Side-chain substitutions in a minibinder against a DUF86 protein

The target is a DUF86 domain-containing protein from Candidatus Poseidoniales.

Target sequence: MLSGGNMLSIYLGRLKNQLQLVEECLELLVEARKFIDDGSEDQGFWALSLKERDIFCNEARFILDSLKLHLIGKINQVEVTSKMSSLKIKAMRYDARHAMEEGQ

Starting binder sequence: MSEETEEERRKREEFIRGLVGVAELIIDRAEQVKDPKKRKRLYEQAALLLDFAEEYLEYGPDSSPTRKEIEKKVKRLRKKLEKFA

The predicted pose of the binder on its target:
């Protein structure tokens, strides 16, 4: 039997891990930008011309920022849903307690 | 069944190409990294971007030459990831 809270927690954990991976991708762009800004030629990882690296960093940043916002939105939606469910449970407990006192 | 406008489709396809492009550059970076733990993390980053690219390709009906082109590149990049796994 699955708990709704347990499934939501697992899903939230997955989303947060995905967000961390996207943030790490953005950090790679910062590293790449440093080589462009310093005028250094990089061997290997960013073996692109300076112009190509600049274009890549600008375009990639837009793409990754958009994905980051998407994931943040999903995380916020899950967290709001969780809080609303908790508030509904608290409200039901409050109403039940008051109904018992009134009926008795 | 398609609820997507032509402009929305074009923007979605452009975004998907961007995801695949970043994944490709990360994979190229990973081939140069000596630390196995750091290399594995780069593979995870690239794989995530390809996962999203495939997910967005499946939004709405799409049977265009652009989709075929993108799917072909994603398949090629997935093979690179398996080679280093």
């Amino acid at each position: 039997m699955l708990s709704g809270g347990n499934m939501l927690s697992i899903y939230l954990g997955r989303l947060k891990n995905q967000l961390q991976l996207v943030e790490e991708c953005l950090e790679l762009l910062v590293e790449a930008r440093k080589f462009i800004d310093d005028g250094s030629e990089d061997q290997g990882f960013w073996a692109l011309s300076l112009k190509e690296r600049d274009i890549f960093c600008n375009e990639a940043r837009f793409i990754l920022d958009s994905l980051k916002l998407h994931l943040i939105g999903k995380i916020n939606q899950v967290e709001v849903t969780s809080k609303m469910s908790s508030l509904k449970i608290k409200a039901m407990r409050y109403d039940a307690r008051h109904a018992m006192e009134e009926g008795q | 069944m398609s609820e997507e406008t032509e402009e929305e489709r074009r923007k979605r396809e452009e975004f998907i190409r961007g995801l695949v492009g970043v994944a490709e550059l990360i994979i190229d970076r990973a081939e140069q990294v000596k630390d196995p733990k750091k290399r594995k993390r780069l593979y995870e980053q690239a794989a995530l971007l390809l996962d999203f690219a495939e997910e967005y390709l499946e939004y709405g009906p799409d049977s265009s030459p652009t989709r075929k082109e993108i799917e072909k590149k994603v398949k090629r990049l997935r093979k690179k990831l398996e080679k280093f796994a």

All structures and binding effects described here are computed predictions rather than measurements.

The first mutant has phenylalanine in place of Leu25, which lies in the binder's first helix against target Trp46 and Phe56. Predicted affinity increases, and this becomes the parent sequence, on which further substitutions are made. The ring keeps both contacts and adds target Leu28, Leu29 and Phe45, probably filling this hydrophobic patch more completely than leucine.

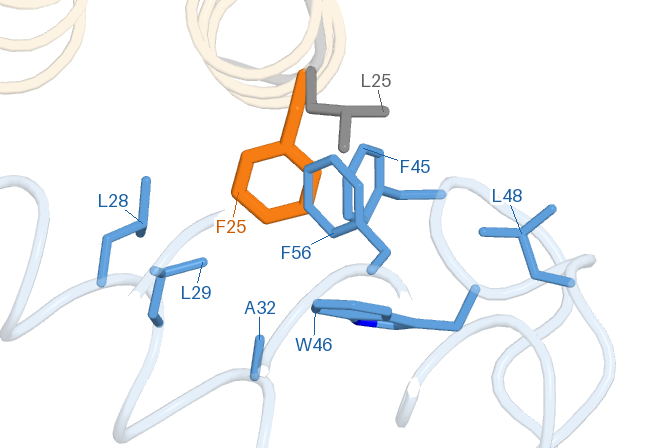
Binder Leu25 (gray) and its phenylalanine replacement (orange), with target residues in blue, including Leu28, Phe45, Trp46 and Phe56. Dashes in these pictures mark polar contacts in a single prediction; the description keeps to bonds found in a majority of the models.

Alanine in place of Glu44, in the second helix, shortens a side chain that only grazes target Leu21. The mutant ranks about the same and is not kept. Alanine also grazes Leu21, suggesting that the carboxylate contributes little.

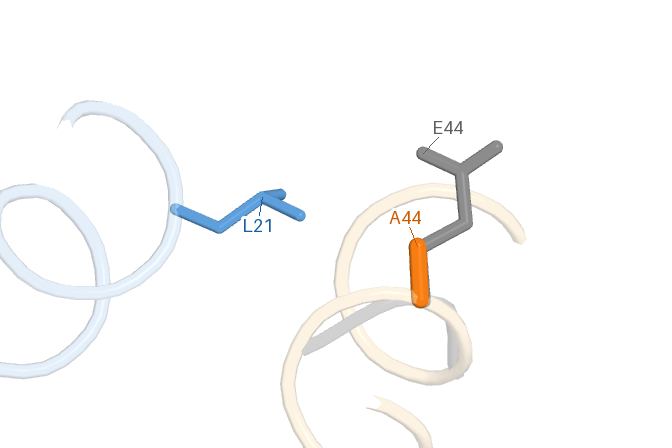
Alanine in place of Glu44, beside target Leu21.

The next mutant combines glutamine in place of Phe15, tyrosine in place of Ile26, valine in place of Gln45 and leucine in place of Phe52. In the first helix, Phe15 touches target Ile63 and Ser66, and Ile26 meets target Cys25. In the second, Gln45 hydrogen-bonds to target Glu24, and Phe52 rests on target Leu67 and Leu71. Predicted affinity is far lower. The binder sits differently, with Tyr26 against target Leu29 and Phe56, and Val45 against target Leu28 and Leu29. Disturbing both helices may undermine the original arrangement, but no substitution can be singled out.

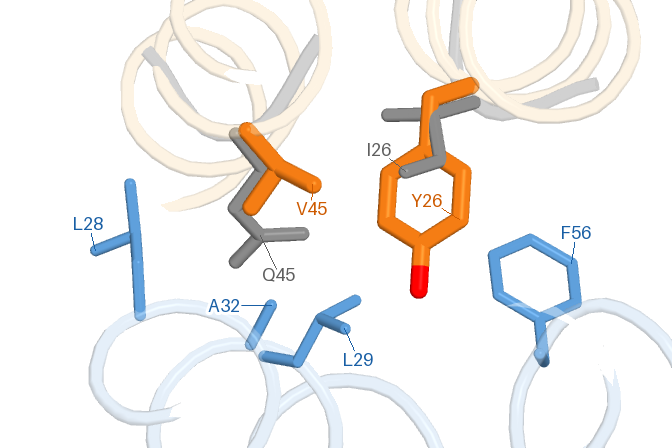
Valine in place of Gln45 and tyrosine in place of Ile26, near target Leu28, Leu29 and Phe56, with the parent overlaid on the new pose.

Lysine in place of Val22 is paired with histidine in place of Phe52. The valine contacts target Ala60 and Leu64, and the phenylalanine target Leu67 and Leu71. This mutant is predicted to bind far worse, and cannot be placed reliably on the target. Burying a charge among nonpolar residues is a plausible cause, although histidine may contribute.

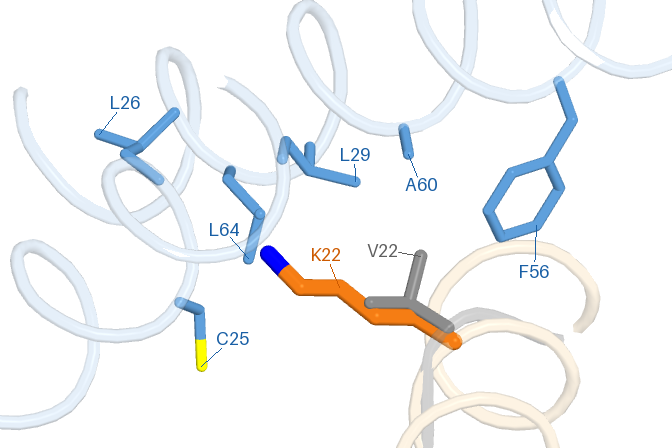
Lysine in place of Val22, overlaid on the parent pose near target Ala60 and Leu64.

Leucine in place of Ala30 enlarges a first-helix residue with no stable target contact. Predicted affinity decreases sharply. Leucine makes no stable contact either, but others shift: binder Ile26 loses target Cys25 and binder Leu49 loses target Leu64, while binder Tyr56 gains a hydrogen bond to target His70. The extra bulk may act indirectly, by disturbing the packing of the binder's helices.

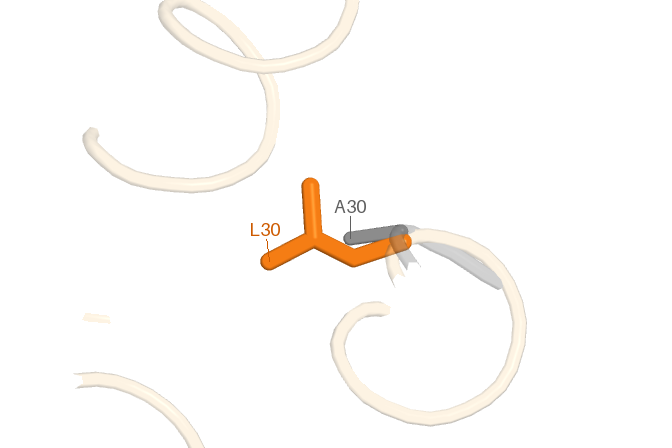
Leucine in place of Ala30, with no target residue close enough to draw.

Another mutant carries serine in place of Phe15, tyrosine in place of Phe25, lysine in place of Arg41 and asparagine in place of Gln45. The phenylalanines cover the nonpolar surface around target Ile63 and Phe56, while Arg41 forms a salt bridge, and Gln45 a hydrogen bond, with target Glu24. It ranks far worse and yields no dependable complex. Added polarity at nonpolar sites and a shorter reach toward Glu24 could both matter.

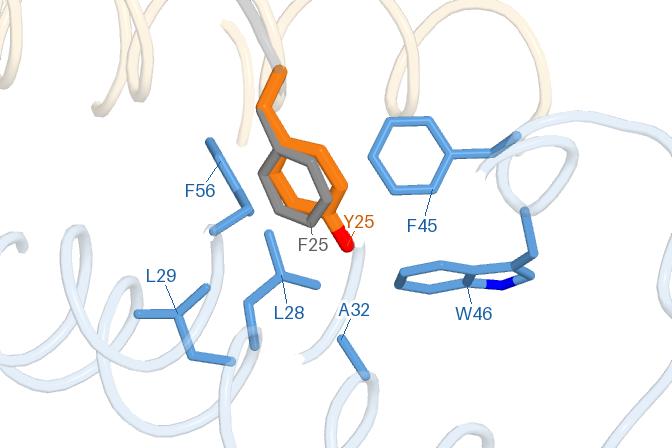
Tyrosine in place of Phe25, overlaid on the parent pose near target Leu28, Phe45 and Phe56.

Arginine in place of Lys38 alters a second-helix position that does not steadily touch the target. Predicted affinity is essentially unchanged, and the parent sequence stays. Arginine preserves the charge and likewise finds no partner, which probably explains the indifference.

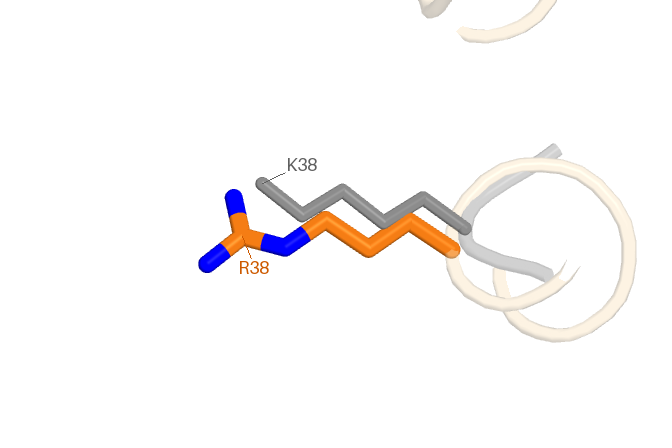
Arginine in place of Lys38, with no target residue nearby.

Tryptophan in place of Tyr56 enlarges a second-helix ring that brushes target Leu67 and His70. The ranking hardly moves, so tyrosine is retained. Tryptophan does lie more fully against both residues, a reminder that added contact need not raise predicted affinity.

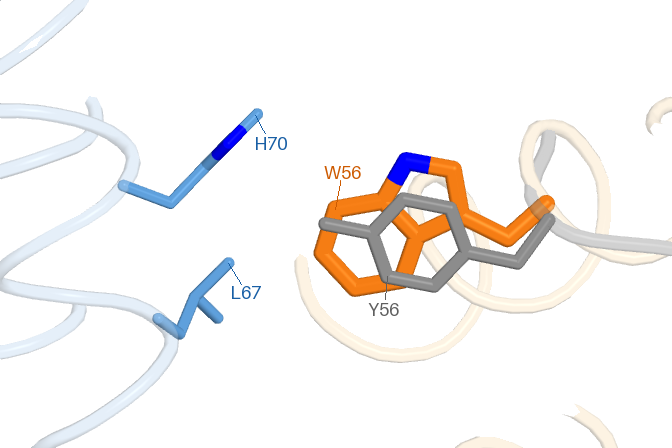
Tryptophan in place of Tyr56, beside target Leu67 and His70.

Serine in place of Arg41 and lysine in place of Gln45 change the binder's polar partners for target Glu24, both of which also touch target Leu21. The mutant is predicted to bind worse. Lysine takes over the salt bridge, but serine has no steady contact and neither covers Leu21. The relocated charge apparently cannot replace the original combination of bonding and packing.

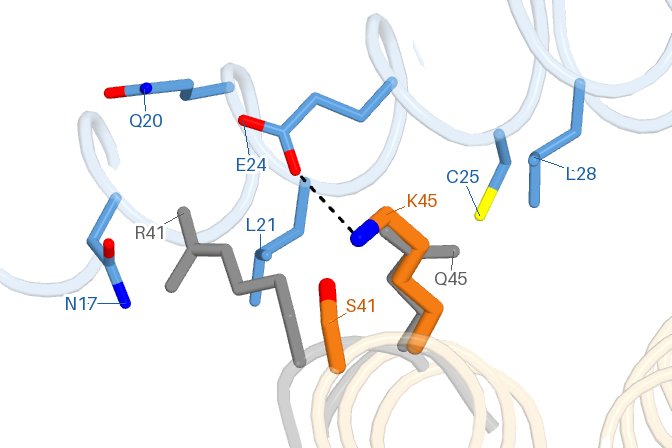
Serine in place of Arg41 and lysine in place of Gln45, near target Leu21, Glu24 and Cys25.

Glutamine in place of Arg29 changes a first-helix residue in light contact with target Leu28 and Trp46. Predicted affinity is lower. Glutamine retains only a glancing contact with Trp46. Lost length or charge may be responsible, though such slight contacts explain little.

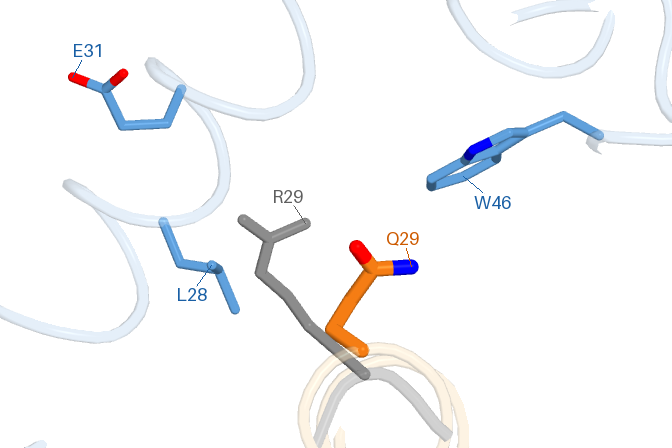
Glutamine in place of Arg29, near target Leu28, Glu31 and Trp46.

Tyrosine in place of Arg41 puts a ring where the parent sequence touches target Leu21 and pairs with target Glu24. The mutant ranks far worse, with no trustworthy binding geometry. Tyrosine cannot form the salt bridge, and its rigid ring may fit poorly here.

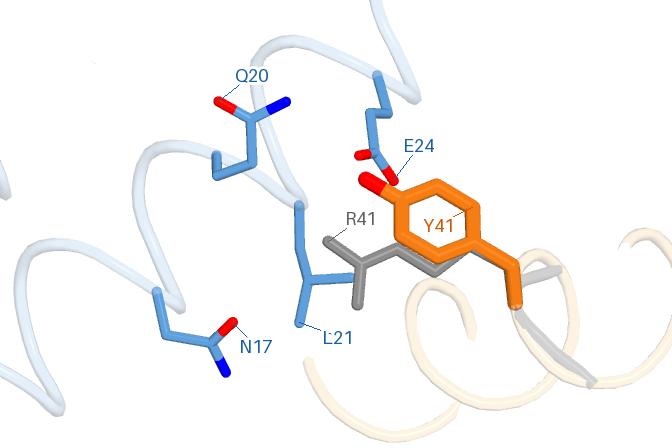
Tyrosine in place of Arg41, overlaid on the parent pose near target Leu21 and Glu24.

Isoleucine in place of Gly18 comes with aspartate in place of Arg29, arginine in place of Leu48 and leucine in place of Phe52. Gly18 and Arg29 only skim the target, whereas Leu48 contacts target Gln18 and Leu21, and Phe52 target Leu67 and Leu71. Predicted affinity decreases greatly, and the binder's position becomes uncertain. New charges beside nonpolar residues could be at fault, but the effects cannot be separated.

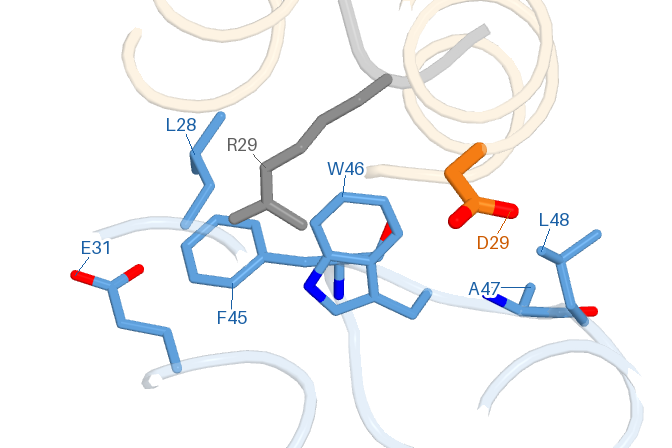
Aspartate in place of Arg29, near target Leu28, Glu31 and Trp46.

A mutant confined to the first helix has serine in place of Gly21, valine in place of Ile26, tyrosine in place of Arg29 and arginine in place of Gln32. Ile26 contacts target Cys25, Gly21 grazes target Phe56, Arg29 brushes target Leu28 and Trp46, and Gln32 has no steady partner. It is predicted to bind better and becomes the parent sequence. Val26 and Tyr29 now rest on target Leu28, Tyr29 and Arg32 on target Trp46, and Arg32 also reaches target Glu41, while Ser21 remains marginal. Fuller coverage of Leu28 and Trp46 probably helps, although the credit belongs to the set.

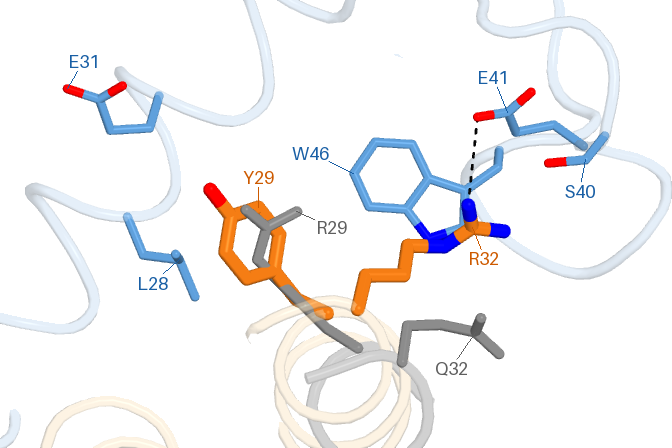
Tyrosine in place of Arg29 and arginine in place of Gln32, near target Leu28, Glu41 and Trp46.

This parent sequence then receives alanine in place of Leu19, serine in place of Phe25, methionine in place of Arg32 and tyrosine in place of Leu48. On the target, the outgoing residues respectively touch Ile63 and Leu67, the patch around Phe56, Glu41 and Trp46, and Gln18 and Leu21. Predicted affinity is much lower, and no reliable complex emerges. The small side chains at binder positions 19 and 25 would probably leave hydrophobic surface uncovered.

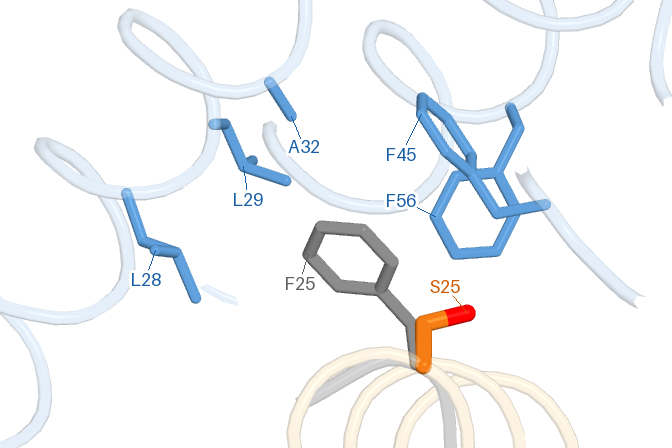
Serine in place of Phe25, overlaid on the parent pose near target Leu28, Phe45 and Phe56.

Threonine in place of Phe15 is combined with glutamate in place of Val22 and phenylalanine in place of both Tyr29 and Gln45. Their target partners include Ile63, Ala60, Trp46 and Glu24, respectively. The mutant ranks far worse and lacks a well-defined placement. As with lysine earlier, a charge at binder position 22 is suspect, but neither mutant isolates it.

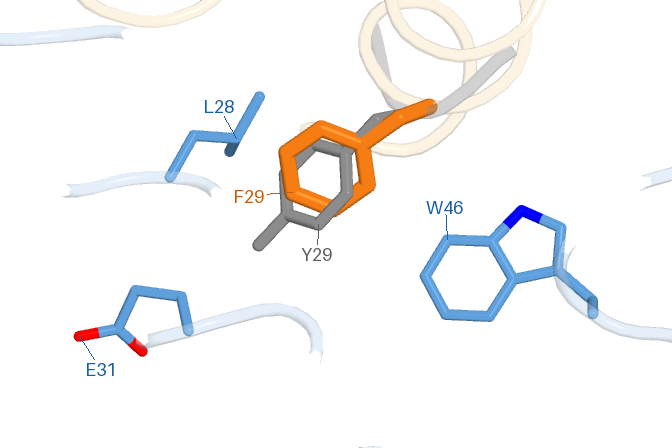
Phenylalanine in place of Tyr29, overlaid on the parent pose near target Leu28, Glu31 and Trp46.

Glutamate in place of Lys37 reverses a second-helix charge that has no stable target contact. Predicted affinity stays about level, and lysine is kept. Glutamate also finds no partner, and binder Arg32 loses its contact with target Glu41 at little apparent cost.

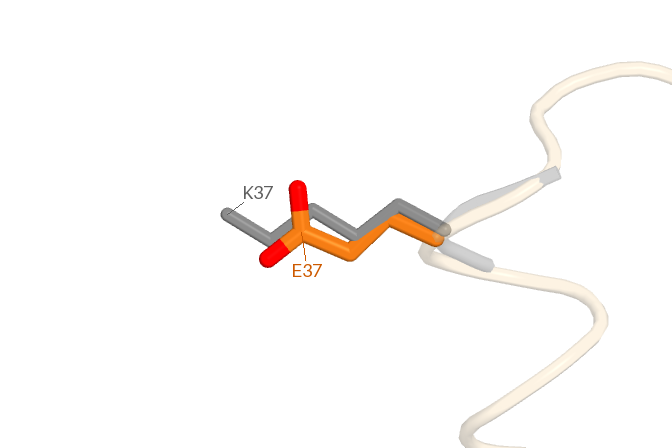
Glutamate in place of Lys37, with no target residue nearby.

Isoleucine in place of Phe52 accompanies leucine in place of Phe84. Phe52 lies against target Leu67 and Leu71, while Phe84, in the third helix, has no steady target contact. Predicted affinity is higher, and both substitutions enter the parent sequence. Ile52 contacts target Gln18 instead, and Leu84 stays out of the interface. Elsewhere some packing is lost, but binder Asp28 gains hydrogen bonds to the backbone of target Phe45 and, through its own backbone, to target Trp46. The binder may settle slightly differently, through either substitution or both.

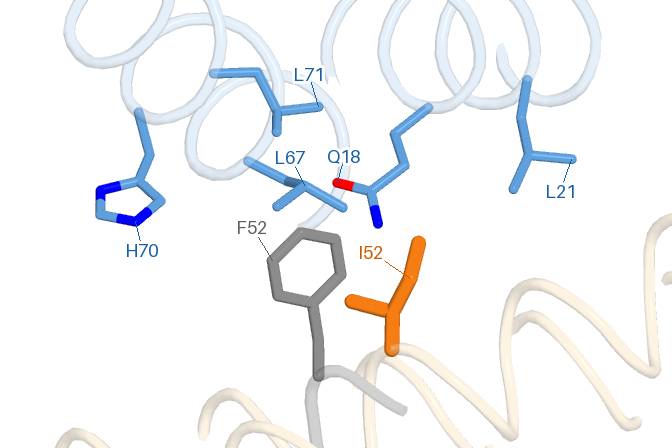
Isoleucine in place of Phe52, near target Gln18, Leu67 and Leu71.

A further mutant has arginine in place of Tyr29, Gln45 and Lys73, and glutamine in place of Arg32. By now Tyr29 contacts target Leu28, Glu31, Ala32, Phe35 and Trp46, and Arg32 forms a salt bridge with target Asp37. Gln45 still bonds to target Glu24, and Lys73 has no steady partner. The mutant is predicted to bind far worse, with no credible placement. Losing the tyrosine's broad packing together with the salt bridge is a possible reason.

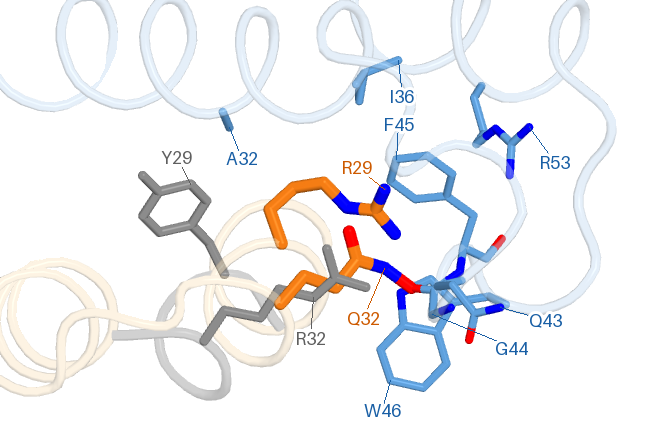
Arginine in place of Tyr29 and glutamine in place of Arg32, near target Phe45, Trp46 and Arg53.

The best design overall carries the substituted residues Ser21, Phe25, Val26, Tyr29, Arg32, Ile52 and Leu84. It ranks far better than the starting binder, and its interface is predicted with confidence.

Final binder sequence: MSEETEEERRKREEFIRGLVSVAEFVIDYAERVKDPKKRKRLYEQAALLLDIAEEYLEYGPDSSPTRKEIEKKVKRLRKKLEKLA

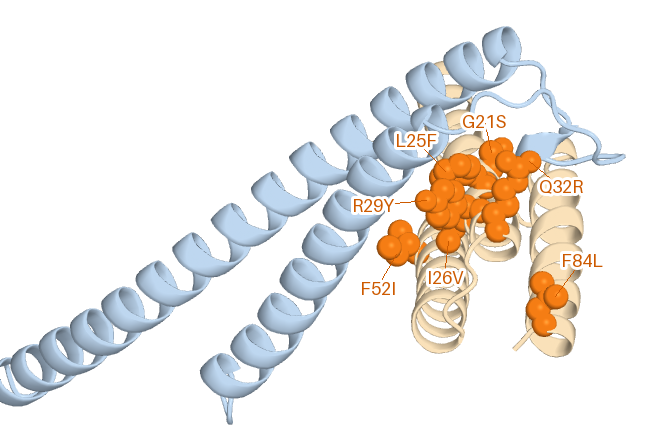
The final complex, with the target pale blue, the binder pale orange and side chains that differ from the start as orange spheres.

The predictions favor a hydrophobic face on the binder's first helix: Phe15 and Leu19 against target Ile63, a small nonpolar Val22 against target Ala60 and Leu64, and Phe25 among target Leu28, Leu29, Ala32, Phe45 and Phe56. Phe25 is the only gain shown in isolation. Further along, they favor a combination of aromatic Tyr29 against target Trp46, Asp28 bonded to the target backbone, and positive Arg32 beside target Asp37. On the second helix, they favor the long hydrogen-bond donors Arg41 and Gln45 facing target Glu24, and accept isoleucine at position 52. They disfavor leucine at binder position 30, glutamine at 29 and tyrosine at 41. On the evidence of combined substitutions only, they also disfavor a charge at 22 and polar side chains at 15 or 25.